Interviewer: One arginine of the target, a DUF4031 domain-containing protein from Burkholderiales, sits in a loop surrounded by residues of our nanobody binder.

The target sequence is: MAVYVDNEQIMWRGKKWCHLVADSLDELHTFAVKLGLRRTWFQSEATYPHYDVTLHLRHRALALGALHGDRRTIIACAKSLKVQLSMQKPRTNVQLTLSF

The starting nanobody is: EVQLVESGGGLVQPGGSLRLSCAASGFTISDYFMSWVRQAPGKGLEWVATIFGEEDDTYYVDSVKGRFTISRDNAKKSLYLQMNSLRAEDTAVYYCARDRGDIDYADSTESIDHRGQGTLVTVSS

Predicted structure:
């Protein structure tokens, strides 16, 4: 179980950005809080769900234990996150409602 | 119920200044990337400036750098655009916009999920 950051350095609105992903949503969001990222910055609707981090935040992510992720790793993690997102419709089990 | 209401537009002479305001409600502006975009007569939307919710990270399209300043006041739930040294080519309807910040759509306006009705800025003699 790990958090990964790439080194793509995509130019957007005057800064260079990289992608942050993880093996699970809980792990990703917990790590994002440590970086000071806001949950509203999570790109849940993207083809490959992720957070975007500046080069400065990338450096901090690595210092906090994130691993460098190559393109294959980033895409594989993001696809897994997309599956996990589709499974986040909670079923309420507080009351047993069976169709007998 | 996200609402964004721009104000402060008007007619100004070249070289003049104007300050645009945007009142935000239904969300916390410091939690989002906030942008100004504009539409000149007969043109498409153009991104102008963005402010990130942290440490005053701000960015501008090249044509306004050094003349325009984006800022926010979280206590007043407001976003601002200070426009100095105005030129005729700055004539446009200016929109306050909430921005999802998805970098994979390279410098387009596709990351914007809400905008106001706009305020007209006319730079003319």
């Amino acid at each position: 179980m790990a958090v990964y950051v790439d080194n793509e350095q995509i130019m957007w609105r005057g800064k260079k950005w990289c992608h942050l992903v993880a093996d699970s949503l809980d792990e990703l969001h917990t790590f994002a809080v440590k970086l000071g990222l806001r949950r509203t910055w999570f790109q849940s609707e993207a083809t490959y769900p992720h957070y975007d981090v500046t080069l400065h935040l990338r450096h901090r992510a690595l210092a906090l234990g994130a691993l460098h992720g190559d393109r294959r790793t980033i895409i594989a993690c993001a696809k897994s996150l997309k599956v996990q997102l589709s499974m986040q419709k909670p079923r309420t089990n507080v009351q047993l409602t069976l169709s007998f | 119920e996200v609402q964004l209401v721009e104000s402060g537009g008007g007619l100004v002479q070249p070289g003049g200044s104007l300050r645009l305001s945007c009142a935000a409600s239904g969300f916390t502006i410091s939690d989002y990337f906030m942008s100004w975009v504009r539409q000149a007569p007969g043109k498409g939307l153009e991104w102008v400036a963005t402010i990130f919710g942290e440490e005053d990270d701000t960015y501008y399209v090249d044509s306004v750098k050094g003349r325009f300043t984006i800022s926010r006041d979280n206590a007043k739930k407001s976003l601002y655009l200070q426009m100095n040294s105005l030129r005729a080519e700055d004539t446009a309807v200016y929109y306050c916009a909430r921005d999802r910040g998805d970098i994979d759509y390279a410098d387009s306006t596709e990351s914007i999920d809400h905008r106001g009705q706009g305020t007209l800025v006319t730079v003319s003699s």

How do they meet?

Designer: Numbering sequentially along each chain, that arginine is Arg13. It forms a salt bridge with binder Asp99 and lies against binder Trp47 and Tyr59. Nearby, target Trp12, Trp17 and Trp41 offer an aromatic surface. The structures and binding effects are all computed, not measured, and may be mistaken.

Interviewer: What happens in the first trial, D99N with G101Y?

Designer: In CDR3, Asp99 makes that salt bridge, while Gly101 grazes target Trp12, Gln43 and Asp52. Predicted binding is reduced, and no reliable complex emerges. Lost charge or added bulk could be responsible, so the start remains the current lead.

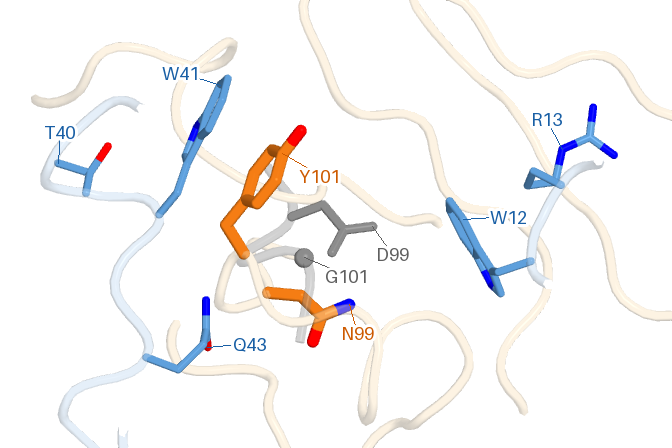
D99N and G101Y near target Trp12, Arg13 and Gln43, with old side chains gray, new ones orange and target residues blue. Each close-up shows one of several predicted models, with close polar atoms joined by dashes; the text follows the consensus of the predictions, so the two can differ.

Interviewer: And S35M?

Designer: Ser35 in CDR1 lightly touches target Arg13. The mutation reduces predicted binding and leaves the binder's placement uncertain. The longer methionine may crowd the arginine.

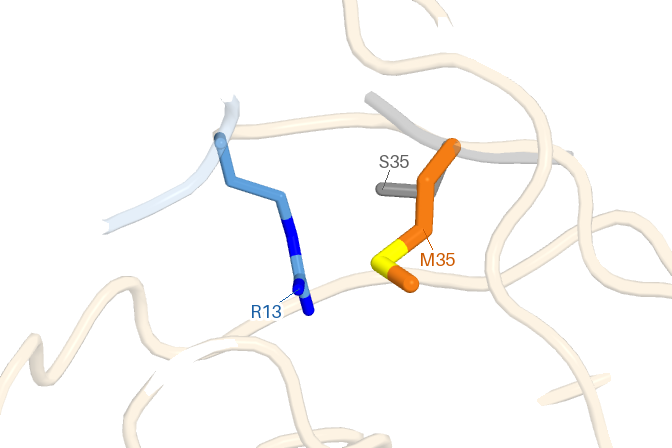
S35M beside target Arg13.

Interviewer: What about D104Y?

Designer: Asp104 in CDR3 hydrogen-bonds to target His19. Predicted binding is reduced. There is no dependable structure to inspect, but tyrosine may fit poorly where the small polar group sat.

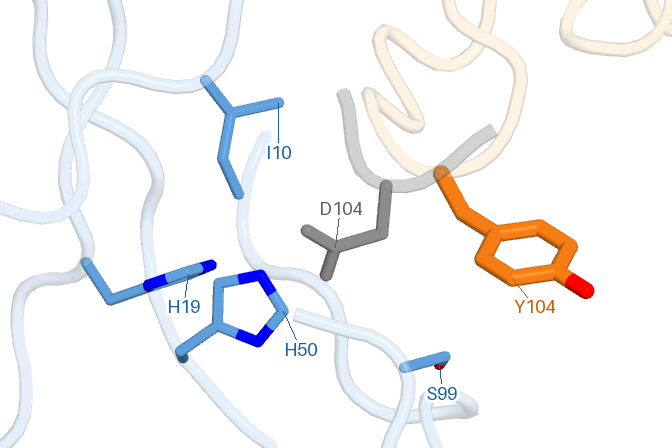
D104Y with target Ile10, His19 and His50.

Interviewer: How does Y105R fare?

Designer: Tyr105 in CDR3 has no consistent target partner. Predicted binding is improved, making this the current lead. Arginine finds no steady partner either, so direct contacts don't explain the gain. Binder Asp102 does lose its close approach to target Asp52, which may ease repulsion.

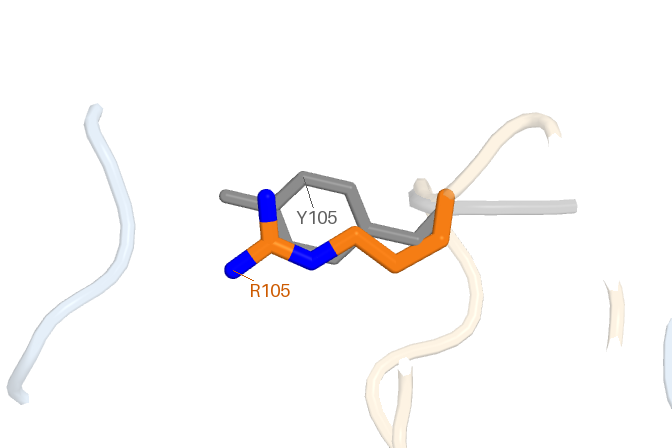
Y105R, with no target residue near enough to draw.

Interviewer: With Arg105 carried forward, what does F33L do?

Designer: Phe33 in CDR1 rests against target Trp12, Trp17 and Trp41. With leucine, predicted binding is reduced and the arrangement is unclear. Leucine is hydrophobic too, but probably cannot replace a broad ring among tryptophans.

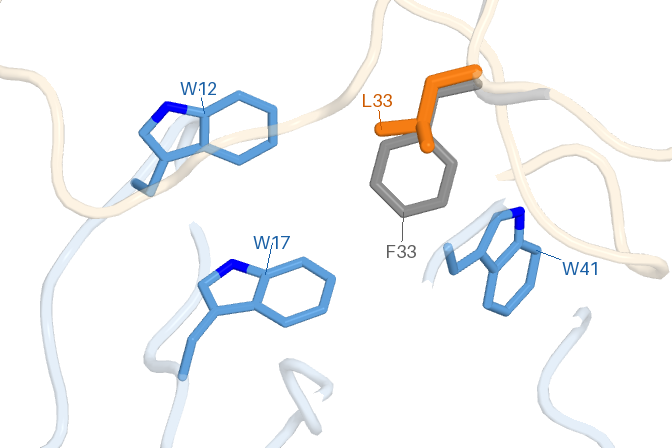
F33L among target Trp12, Trp17 and Trp41.

Interviewer: And I103F?

Designer: Ile103 in CDR3 nestles against target Ile10, Trp12, Trp17 and Asp52. Predicted binding is greatly reduced, without a trustworthy complex. A space that suits branched isoleucine may not accept a larger, rigid ring.

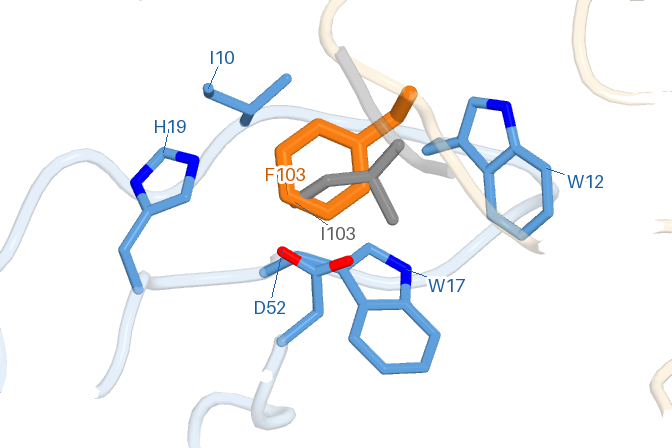
I103F with target Ile10, Trp12, Trp17 and Asp52.

Interviewer: What if I103F comes with D104F?

Designer: Ile103 has those same partners. In the current lead, Asp104 hydrogen-bonds to target His19 and His50 and lies near the like charge of target Asp52. Again predicted binding is greatly reduced, and the new contacts are uncertain. The second ring offers no apparent rescue.

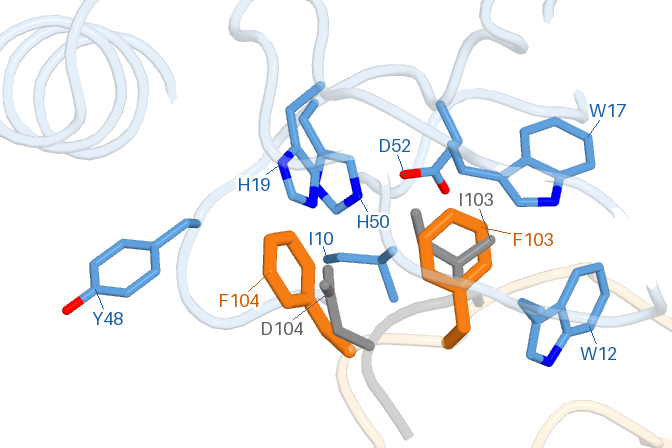
I103F and D104F near target Trp12, His19, His50 and Asp52.

Interviewer: How about I103G with R105Y?

Designer: This removes Ile103's side chain from the tryptophans and restores tyrosine in place of Arg105, which lacks a steady partner. Predicted binding is sharply reduced, with no clear placement. Lost hydrophobic contact is a plausible cause, though the trial also undoes an earlier gain.

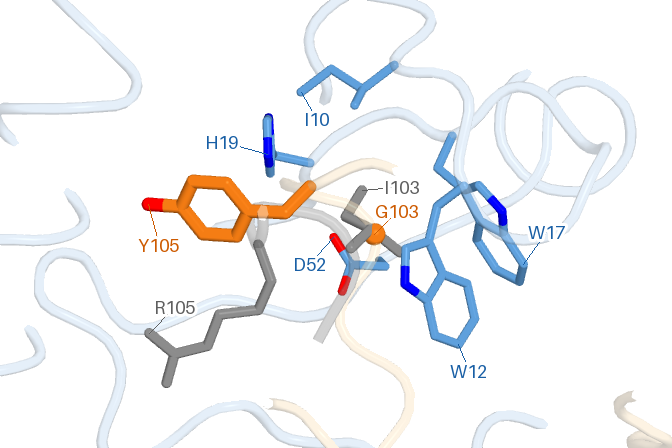
I103G and R105Y, with target Ile10, Trp12 and Trp17.

Interviewer: What does G101K do?

Designer: Gly101 skims target Trp12, Gln43 and Asp52. Lysine reduces predicted binding and gives no reliable structure. Together with the tyrosine trial, this suggests limited room or a need for glycine's flexible backbone.

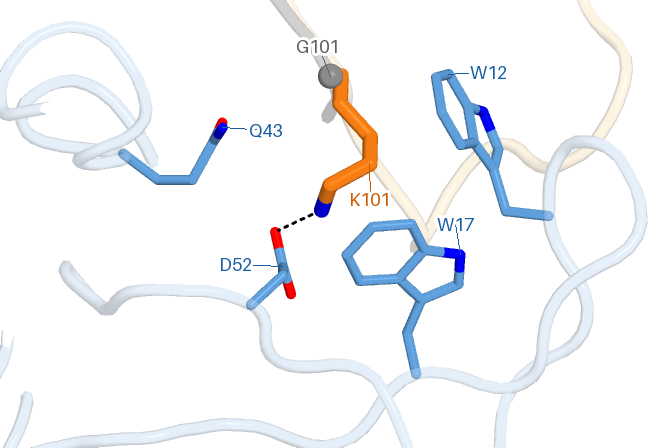
G101K near target Trp12, Gln43 and Asp52.

Interviewer: And next door, D102V?

Designer: Asp102 just brushes target Trp12 and Gln43. Predicted binding is improved, and Val102 joins Arg105 in the current lead. Valine makes the same light contacts, while binder Asp104 loses both its histidine hydrogen bonds and its proximity to target Asp52. Less negative charge near that acid may be the benefit.

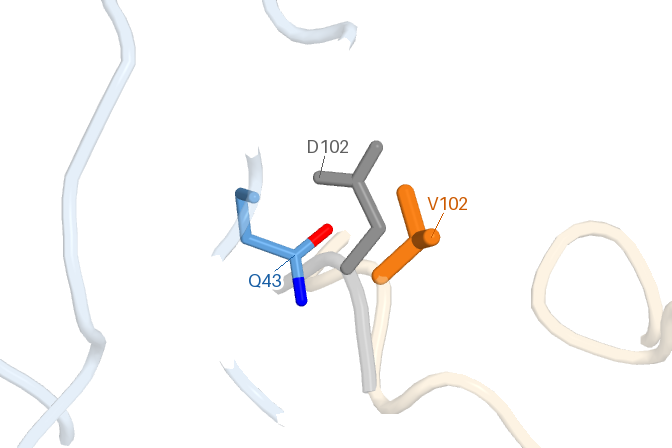
D102V beside target Gln43.

Interviewer: What about D57Q in CDR2?

Designer: Asp57 lies against target Lys15 and forms a salt bridge with it. Predicted binding is greatly reduced. The complex is uncertain, but neutral glutamine cannot keep a salt bridge, so the charge probably matters.

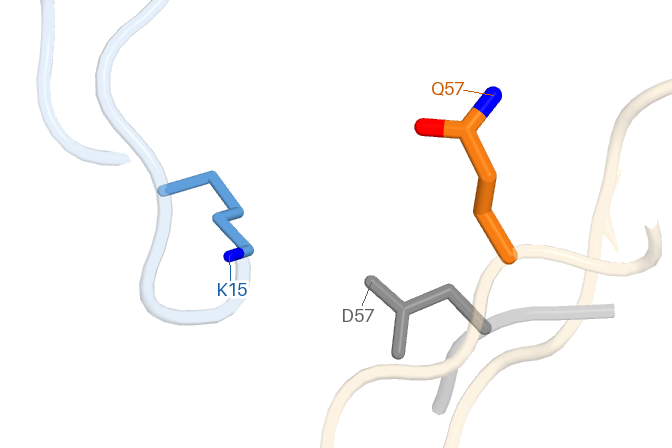
D57Q beside target Lys15.

Interviewer: How does D107I fare?

Designer: Asp107 in CDR3 touches target Arg13 and hydrogen-bonds to its backbone. Here predicted binding is reduced. Isoleucine makes no lasting contact, and binder Ile103 loses touch with target Ile10. The hydrogen bond may help position the whole loop.

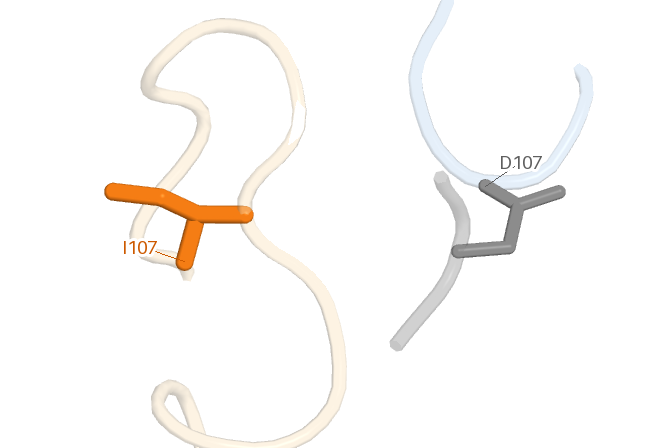
D107I, with the old binder laid onto the new pose and no target residue near enough to draw.

Interviewer: And D107W?

Designer: It replaces the same aspartate at target Arg13. Predicted binding is greatly reduced, with no convincing placement. Tryptophan probably forfeits the backbone bond too, while adding awkward bulk.

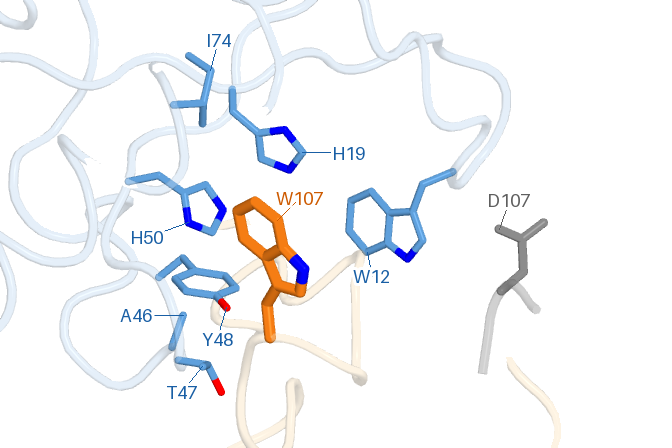
D107W laid onto the earlier design's pose, with target Trp12, His19, Tyr48 and His50.

Interviewer: What does Y32R do?

Designer: Tyr32 in CDR1 leans on Thr40 in a target helix. The mutation strongly reduces predicted binding, leaving the geometry unresolved. Losing the ring's contact, or adding positive charge toward target Arg38, could explain it.

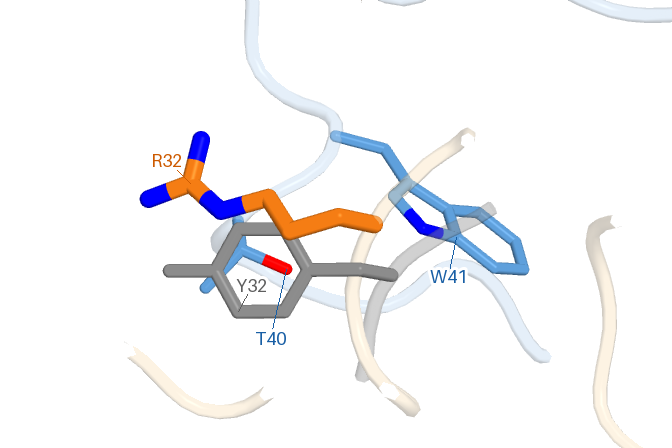
Y32R near target Thr40 and Trp41.

Interviewer: What about F33M with E54V?

Designer: Phe33 contacts the target tryptophans. Glu54 in CDR2 initially pairs with target Arg38, but has no steady partner in the current lead. Predicted binding is reduced. Met33 keeps only target Trp12, and Val54 grazes target Gly36 and Arg38. Lost aromatic contact would agree with F33L, though valine may contribute.

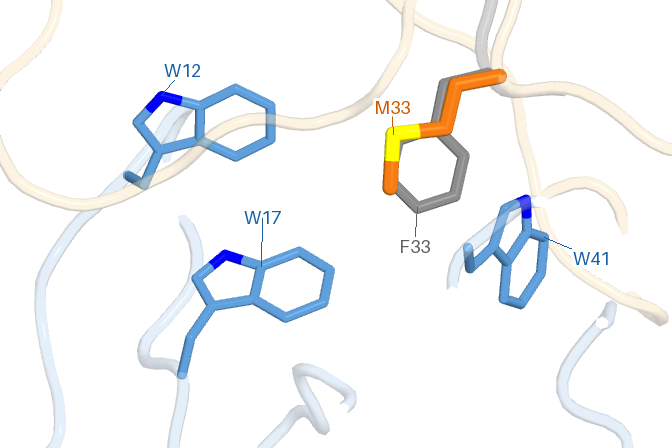
F33M among target Trp12, Trp17 and Trp41.

Interviewer: And G53N with D104R?

Designer: Gly53 in CDR2 scarcely reaches target Trp41, and Asp104 now only brushes target Met11 and Trp12. Predicted binding is improved, so both mutations enter the current lead. Asn53 hydrogen-bonds to target Arg38 and rests on Trp41. Arg104 lightly touches target Ile10, Met11 and Trp12, while binder Arg105 gains a salt bridge to target Glu8. These contacts plausibly help, but neither mutation can be credited alone.

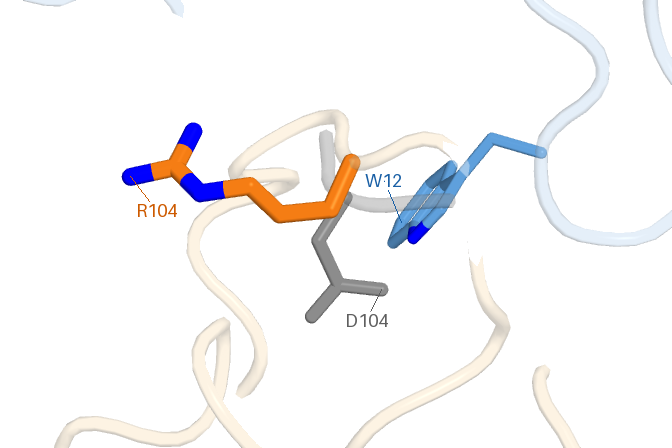
D104R beside target Trp12.

Interviewer: What happens with S108W?

Designer: Ser108 in CDR3 hydrogen-bonds through its backbone to target Arg13. Predicted binding is greatly reduced. Tryptophan makes only glancing contact there, binder Ser111 loses its hydrogen bond to Arg13, and binder Arg105 loses its bridge to target Glu8. The large ring probably displaces the loop.

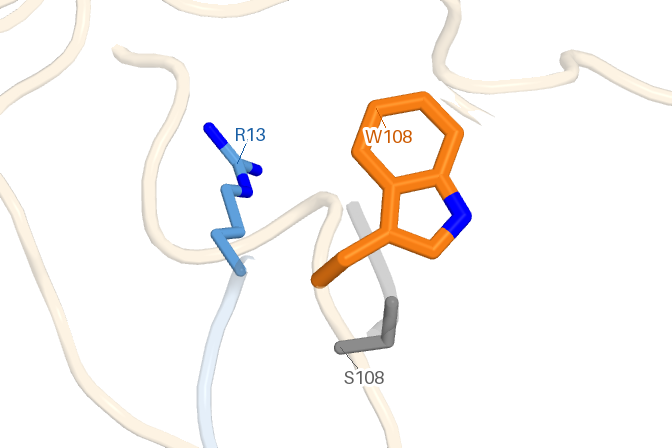
S108W beside target Arg13.

Interviewer: Which design is best overall?

Designer: The one carrying G53N, D102V, D104R and Y105R. Its predicted binding is greatly improved over the start, with moderate confidence in the modelled interface.

Its sequence is: EVQLVESGGGLVQPGGSLRLSCAASGFTISDYFMSWVRQAPGKGLEWVATIFNEEDDTYYVDSVKGRFTISRDNAKKSLYLQMNSLRAEDTAVYYCARDRGVIRRADSTESIDHRGQGTLVTVSS

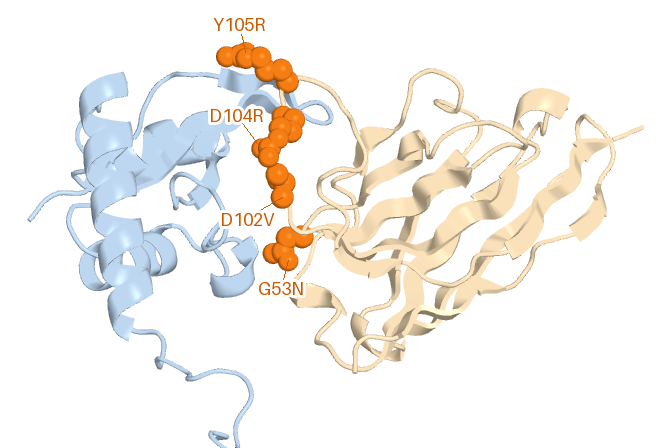
The final complex, with the target pale blue, the binder pale orange and side chains that differ from the start as orange spheres.

Interviewer: So what does this target want from a binder?

Designer: The predictions favor a snug, largely polar surround for target Arg13: acidic Asp99 and Asp107, and small Ser35, Thr50, Ser108 and Ser111, flanked by the binder's Trp47 and Tyr59 rings. Against the target tryptophans they favor specific shapes, aromatic Phe33 and branched Ile103, with Tyr32 on the nearby helix.

They also favor complementary partners, with binder Asp57 at target Lys15, binder Arg105 at target Glu8, and binder Asp31 and Asn53 at target Arg38. Valine is preferred to aspartate at binder position 102, while Asn53 and Arg104 are supported only as a pair.

The changes to avoid, according to these predictions, are neutralizing the acids that meet target Arg13 and Lys15, replacing the rings at binder positions 32 and 33, reshaping 103, putting an aromatic at 104, and adding bulk at 35, 101, 107 or 108.